# A minibinder for a putative phiE125 gp8 family phage protein

The target, a putative phiE125 gp8 family phage protein from Rhodobacterales (possibly one domain of it): MPTRQTTPPAALPVTREELKAHLRITSTAEDDLLDGCLAAAIDEIDGTGLLGRAMISASYTLTRGPAAARDVELEIGPAQSLEAIAFVKADGSTVAGDIGDFALISDGERAFVRGDWPSGLGDRPDAISITYRAGFGDTAAAVPATLRHAVKLLAAHRFEVRDEVVIGTVATQIPLGVERLVNLNRVRVFG

The starting binder, 65 residues long: SDDYVIIDGHEVRFLPNEDDPTYVIVEIDGDESNMLDYKIEDIEDFLEDFPELRELYEKFLEENQ

Co-folded model of the target and the binder:
Amino acid sequence: MPTRQTTPPAALPVTREELKAHLRITSTAEDDLLDGCLAAAIDEIDGTGLLGRAMISASYTLTRGPAAARDVELEIGPAQSLEAIAFVKADGSTVAGDIGDFALISDGERAFVRGDWPSGLGDRPDAISITYRAGFGDTAAAVPATLRHAVKLLAAHRFEVRDEVVIGTVATQIPLGVERLVNLNRVRVFG
Amino acid sequence: SDDYVIIDGHEVRFLPNEDDPTYVIVEIDGDESNMLDYKIEDIEDFLEDFPELRELYEKFLEENQ
């Protein structure tokens, strides 16, 4: 996937206390383990994971080769703003683009960067780099409730099966209910 | 019943699980591939995350009891 997270989100879509309520846990004895299970569940779903969209807003960088069309599609949304654009010229030098020469076009599901992309770029897969902010927002309240529920279910699953060690494959399986909840929130992109 | 509630833009309703009465089905968008099976003892966890579904669930219980 030519898009990577370049700045992590500053908040969690589900808190440890919400996970504890789901599991009916009232003590603090397992707080560190629960934090680990929650972090693992978020990593499996968020961004370039199962969802293909950012939950809590974070920064992503798309790299690609030279563009002929005015519109370059961004992979991880919902796209909120452009942060930086950079180019690699045919001689290998890197030049910062002026963001003001480009427009972010977003409908909340799909997003494009529109502009007159420069000629004379290197014939390489990273000739254009676009850094942008994506996510549903800066807080858990902005994240769709069905995604927050999916995170909670997956984190709980990881916590409950952690001691069934013989089979790492069991610990890596995604419950069908989690996959269904995540799928409700994917961008439908076939074309 | 045709009653449903919109959650994250999706139509959600409850159906009985005819194979196992200790479960309830959460049907999403009338789509068989999007059904979630919850044990009835665990449905409270779901309703805590989706409190707007509580009235619908209470009606479902009345209609299936």

The site is mostly helical. One target helix presents Ala145, Thr146, His149 and Lys152, with Pro144 just before it, and another presents Gly177, Arg180, Leu181 and Leu184. The target's His22 and Arg24 lie at one edge. The binder meets this surface with its strands, its first helix and several loops.

Every structure and outcome described here is a computational prediction, not a measurement. Each mutant is compared with the parent, the best design up to that point, and all changes are made in the binder.

## The binder's first helix

Glu48Asn shortens and neutralizes a side chain that only grazes the target's Arg24. Binding is predicted to hold steady, and the parent stays. Asn48 makes no lasting contact with the target, which suggests that the glancing one contributes little.

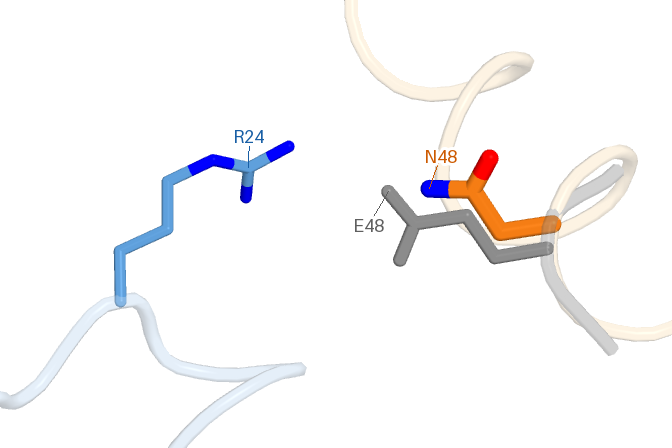
Glu48Asn near the target's Arg24, with the old side chain in gray, the new one in orange and target residues in blue. Throughout, dashed lines are the polar contacts of just the one model drawn; a bond that most other predictions lack is treated as absent in the text.

The next mutant is Ile28Asn + Glu48Pro + Asp49Gln. In the parent, Ile28 on the third strand rests against the target's Leu184, and Glu48 brushes Arg24. Asp49 lies against the target's His149 and Lys152, with a hydrogen bond to the first and a salt bridge to the second. The mutant is predicted to underperform the parent by a wide margin and is dropped. It has no reliable placement on the target. Losing a hydrophobic contact, putting proline in a helix and removing a paired charge could each do harm, and their effects cannot be separated here.

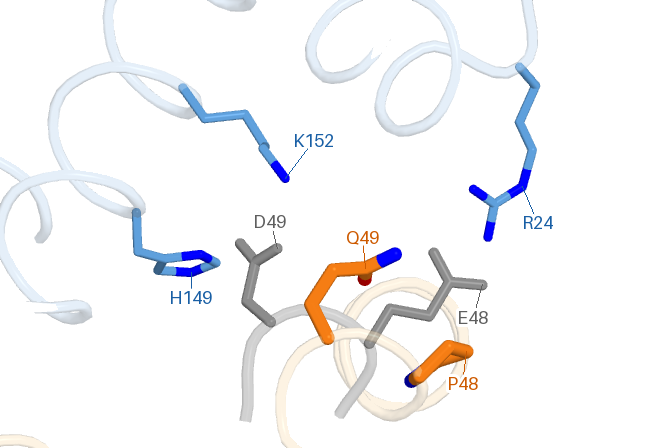
Asp49Gln and Glu48Pro, laid onto the parent's pose, with the target's Arg24, His149 and Lys152.

Asp49Glu, on its own, keeps the charge that meets the target's His149 and Lys152 but adds a methylene group. With this change, predicted affinity slips, so Asp49 stays. The binder's position becomes uncertain. A likely reading is that reach matters as well as charge, with aspartate holding its carboxylate at a distance that suits both partners.

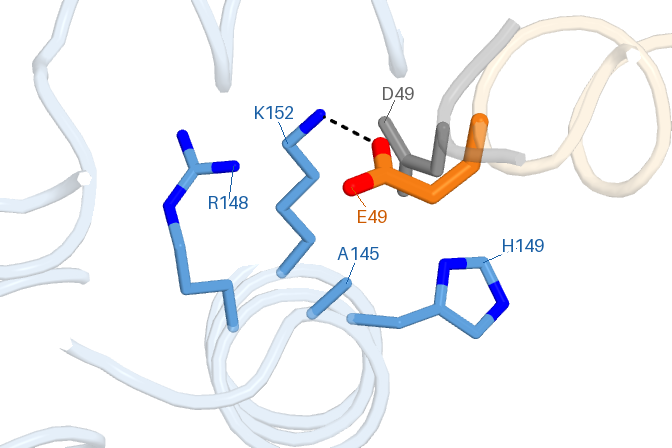
Asp49Glu with the target's Ala145, Arg148, His149 and Lys152.

## The loop at position 8, the fourth strand and the Arg24 edge

Asp8Tyr + Leu36Glu alters separate patches. Asp8 nestles against the target's Pro144, Ala145 and Thr146, hydrogen bonding to the backbone of the latter two and to the threonine side chain. Leu36, on the fourth strand, lies on the target's Gly177, Arg180 and Leu181. Predicted binding deteriorates sharply, and neither change is kept. No trustworthy model of the complex emerges. A bulky ring may fit the polar site poorly, and a carboxylate may be costly on a largely nonpolar patch, but either could be responsible.

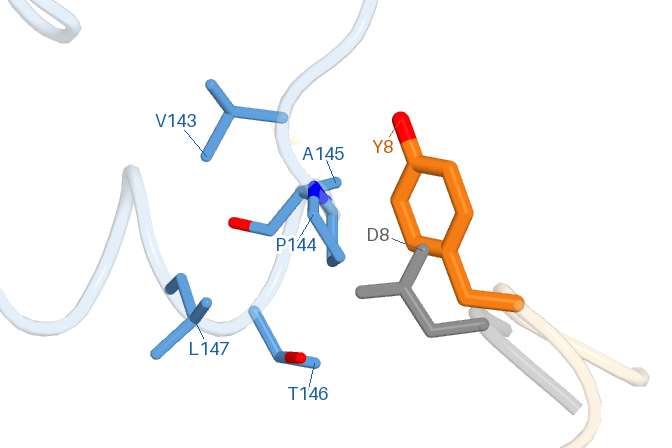
Asp8Tyr, laid onto the parent's pose, with target residues Val143 through Leu147.

In Ser33Asp + Met35Gln + Asp45Gly, the old Ser33 and Met35 both hydrogen bond through their backbones to the target's Arg180. Asp45 touches the target's His22 and forms a salt bridge with Arg24. This mutant outperforms the parent in the prediction and takes its place. Asp33 and Gln35 keep the backbone bonds, while Gly45 only skims Arg24. Extra negative charge near Arg180 might help, but the contacts do not explain the gain, and no single change can claim it. The salt bridge from position 45 appears dispensable in this combination.

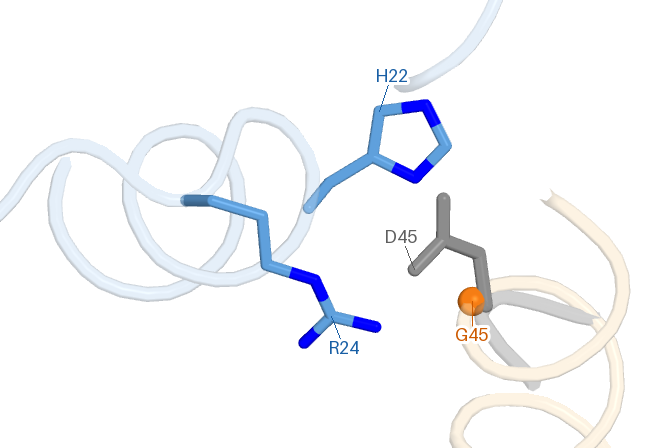
Asp45Gly with the target's His22 and Arg24.

Asp8Met replaces the carboxylate that bonds to the target's Ala145 and Thr146 with a flexible, nonpolar side chain. Here the predicted affinity falls steeply, and Asp8 is retained. The mutant cannot be placed with confidence. Ala145 and Thr146 begin a helix, where backbone NH groups lack their usual partners and the helix dipole favors negative charge. Aspartate probably caps this end, which methionine cannot do.

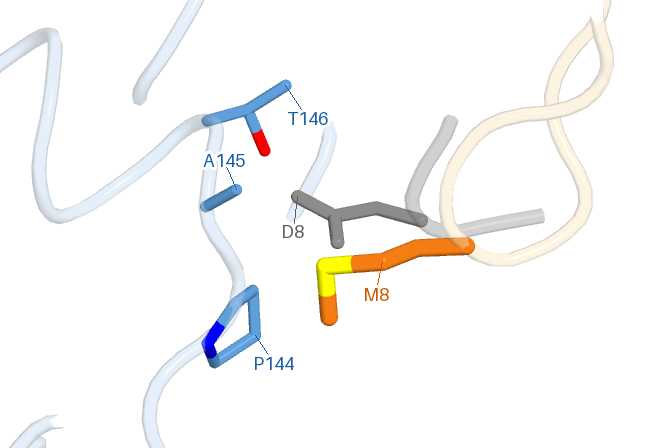
Asp8Met, laid onto the parent's pose, with the target's Pro144, Ala145 and Thr146.

Leu36Ile swaps the leucine lying on the target's Gly177, Arg180 and Leu181 for its isomer. Modelled binding deteriorates relative to the parent, so leucine stays. Ile36 touches the same residues, and the explanation may therefore be shape. Glycine leaves a hollow on a helix surface, which leucine's forked tip may fill better than a side chain that branches next to the backbone.

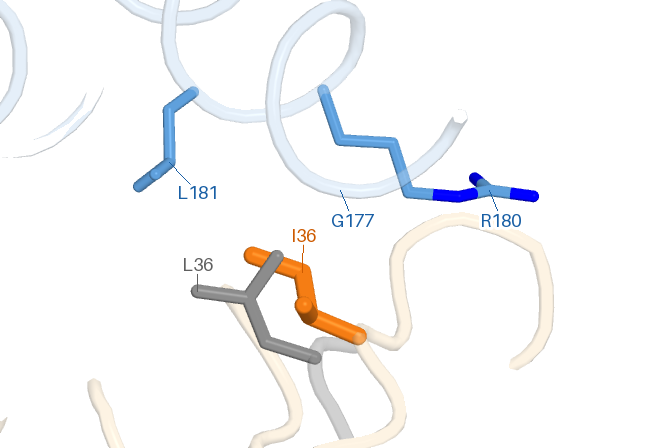
Leu36Ile with the target's Gly177, Arg180 and Leu181.

Asp8Glu + Glu44His lengthens the acid at the target's Pro144, Ala145 and Thr146, and replaces a first-helix glutamate that hardly reaches Arg24. The pair is predicted to outperform the parent, and both changes are carried forward. Glu8 preserves the contacts of Asp8, while His44 lies against the target's Arg24 and hydrogen bonds to it. Elsewhere, the binder's His10 loses a hydrogen bond to the target's Leu184 backbone, and Glu48 loses a salt bridge it makes with Arg24 in the parent. The histidine contact could account for the gain, although neither change is tested alone. Position 8 evidently accommodates either acid.

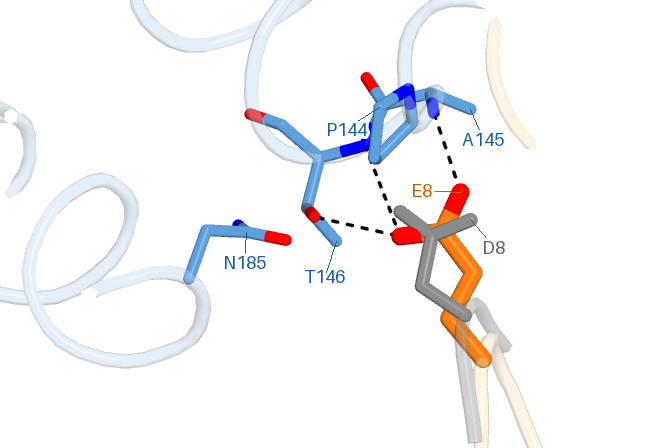
Asp8Glu with the target's Pro144, Ala145, Thr146 and Asn185.

Glu8Lys + Asn34Asp + Gln35Tyr comes next. Glu8 bonds to the target's Ala145 and Thr146, Asn34 lightly touches Arg180 and Leu184, and the Gln35 backbone bonds to Arg180. With these changes, computed affinity drops far below the parent's, and the mutant is set aside. Its binding geometry is unresolved. A positive charge at the start of a helix is a natural suspect, given the methionine result, though the changes at 34 and 35 may contribute.

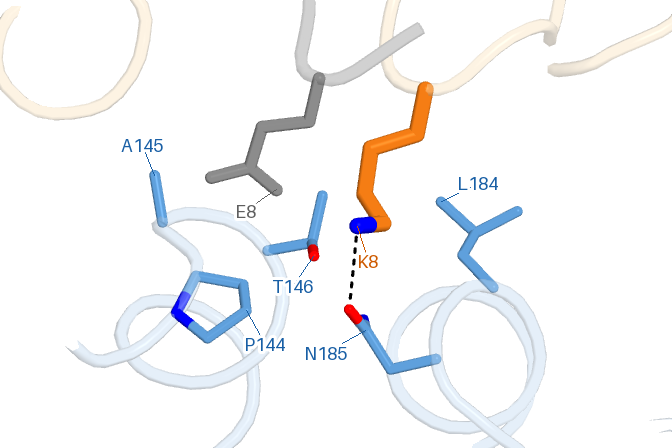
Glu8Lys with the target's Pro144, Ala145, Thr146, Leu184 and Asn185.

## Loops in and around the interface

Glu18Lys reverses the charge of a loop residue that has no steady contact with the target. Predicted binding is about level with the parent's, and Glu18 remains. Lys18 also stays clear of the target, so charge at this spot seems to matter little.

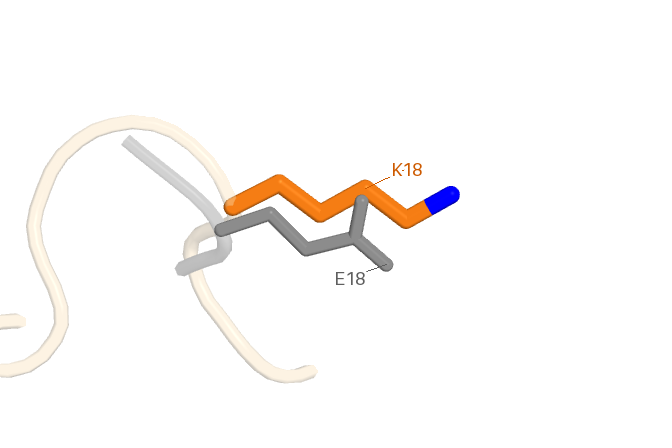
Glu18Lys, with no target residue close enough to draw.

Gly30Lys adds a long, charged side chain at another loop position without a lasting target contact. The mutant is predicted to outperform the parent and becomes the new one. Lys30 makes no regular contact either, so the interface offers no direct explanation. Replacing glycine could stiffen the loop between the third and fourth strands, or lysine could ease repulsion within this acidic binder, but both ideas are conjecture.

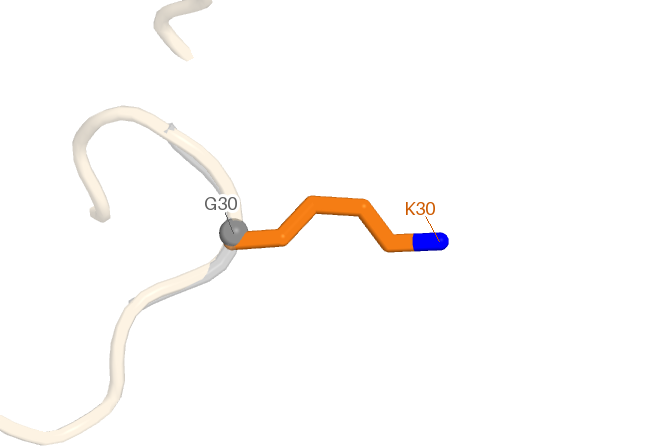
Gly30Lys, with no target residue near enough to show.

Asn34Ala + Asp49Ala + Phe50Met trims Asn34, which grazes the target's Arg180 and Leu184, and Asp49, which engages His149 and Lys152. It also replaces Phe50, whose ring rests on the target's Ala145, Thr146 and His149. Where these changes are made, predicted affinity plunges, and the parent stands. No dependable complex is modelled. Removing a carboxylate and a ring together probably strips much of the support around His149. That fits the earlier sensitivity of position 49, but it does not establish how much Phe50 matters alone.

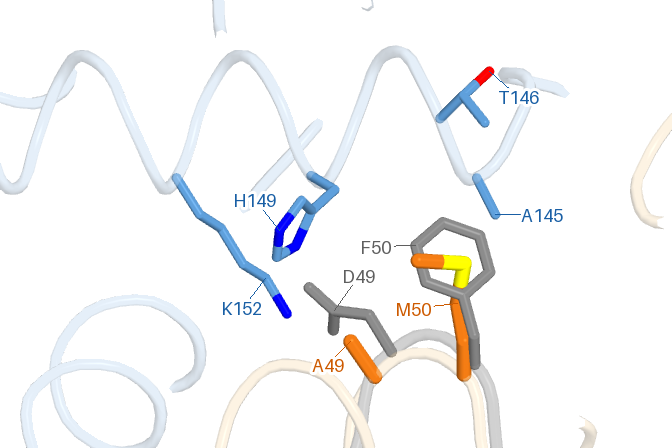
Asp49Ala and Phe50Met, laid onto the parent's pose, with the target's Ala145, Thr146, His149 and Lys152.

## The strands

Gln35Ser shortens a fourth-strand residue whose backbone hydrogen bonds to the target's Arg180. Binding is predicted to deteriorate severely, so Gln35 is kept. The mutant has no well-defined pose. Serine has the same backbone groups, so the contact alone does not explain the loss. Methionine and glutamine both support the bond, and a long, flexible side chain may help hold this strand in position.

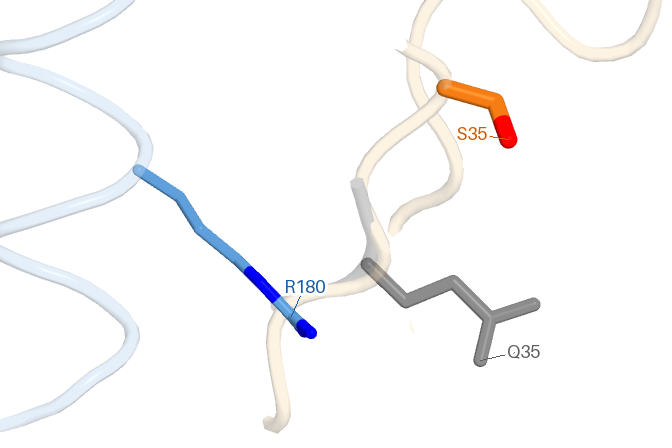
Gln35Ser, laid onto the parent's pose, with the target's Arg180.

Ile7Asn + Leu36Asn makes hydrophobic positions polar. Ile7, on the first strand, just reaches the target's Thr146, and Leu36 in this parent sits on Gly177 and Leu181. In the prediction this mutant badly underperforms the parent and is discarded. Its placement is again unreliable. Asparagine may be poorly suited to the nonpolar patch under position 36, as glutamate may be, but losing Ile7 could also disturb the binder's fold.

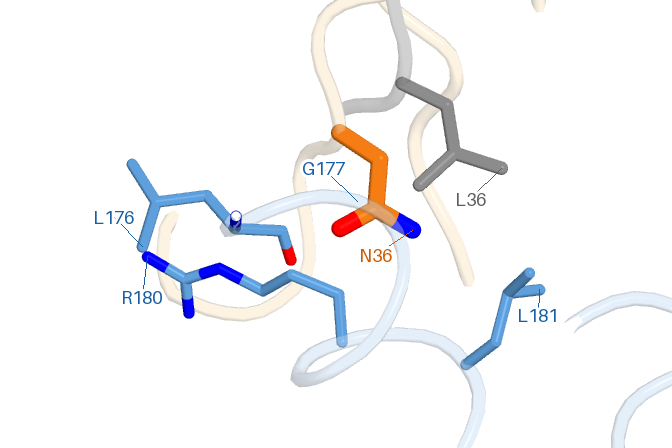
Leu36Asn with the target's Leu176, Gly177, Arg180 and Leu181.

## The binder's second helix

Glu62Arg reverses a charge near the binder's C-terminus, where the glutamate has no sustained contact with the target. Predicted affinity is essentially preserved, and the parent is unchanged. Arg62 finds no target partner either, consistent with a position too remote to matter much.

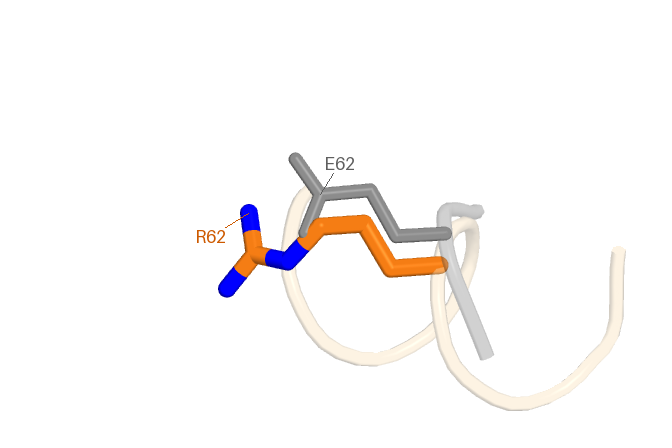
Glu62Arg, with no target residue within drawing range.

Leu53Ala shrinks a residue in the same helix that likewise has no steady target contact. Predicted binding improves over the parent, and the change is kept. Ala53 does not engage the target, so contacts leave the gain unexplained. A smaller side chain might let nearby binder residues such as Phe50 settle differently.

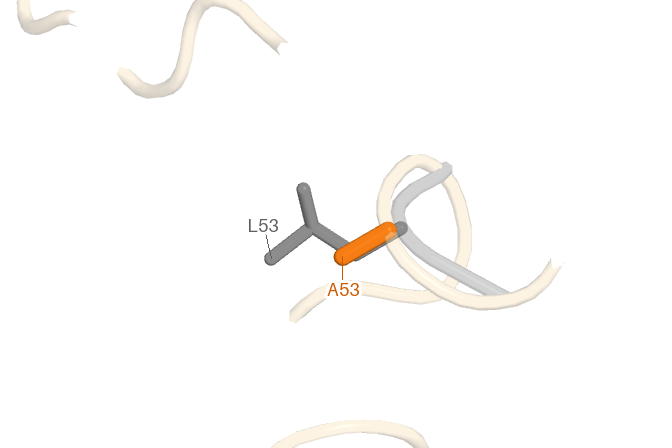
Leu53Ala, with no target residue close enough to appear.

## The interface as a whole

This mutant is the best design overall, with a confidently modelled interface and predicted binding far better than the starting binder's. It carries Asp8Glu + Gly30Lys + Ser33Asp + Met35Gln + Glu44His + Asp45Gly + Leu53Ala.

Its sequence: SDDYVIIEGHEVRFLPNEDDPTYVIVEIDKDEDNQLDYKIEDIHGFLEDFPEARELYEKFLEENQ

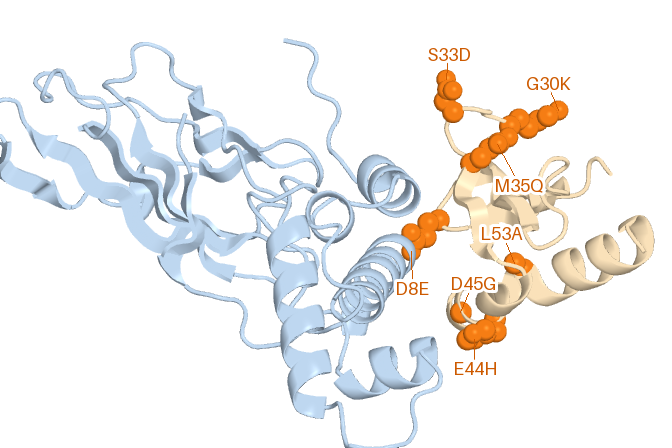
The final complex, with the target in pale blue, the binder in pale orange and side chains that differ from the start as orange spheres.

The predictions favor an acid at binder position 8, either aspartate or glutamate, to cap the target helix at Ala145 and Thr146. Farther along that helix they favor aspartate specifically at 49, paired with the target's His149 and Lys152. The binder's Tyr38, Phe46 and Phe50 surround His149, with Tyr38 hydrogen bonding to it and touching the target's Leu153, although none of these rings is tested alone.

On the other target helix, the predictions favor leucine at binder position 36, over Gly177, Arg180 and Leu181. The backbones of binder residues 33 and 35 bond to Arg180, with a long side chain such as glutamine preferred to serine at 35. The binder's His10 and Ile28 cover the target's Leu184, and His44 meets Arg24 at the edge. Lys30 and Ala53 are favored despite making no steady target contact.

The changes to avoid, by these predictions, are removing the acid at 8, lengthening or neutralizing Asp49, shortening Gln35, and giving position 36 a beta-branched or polar side chain. The evidence is firmest where a change is made alone: Asp8Met, Asp49Glu, Gln35Ser and Leu36Ile.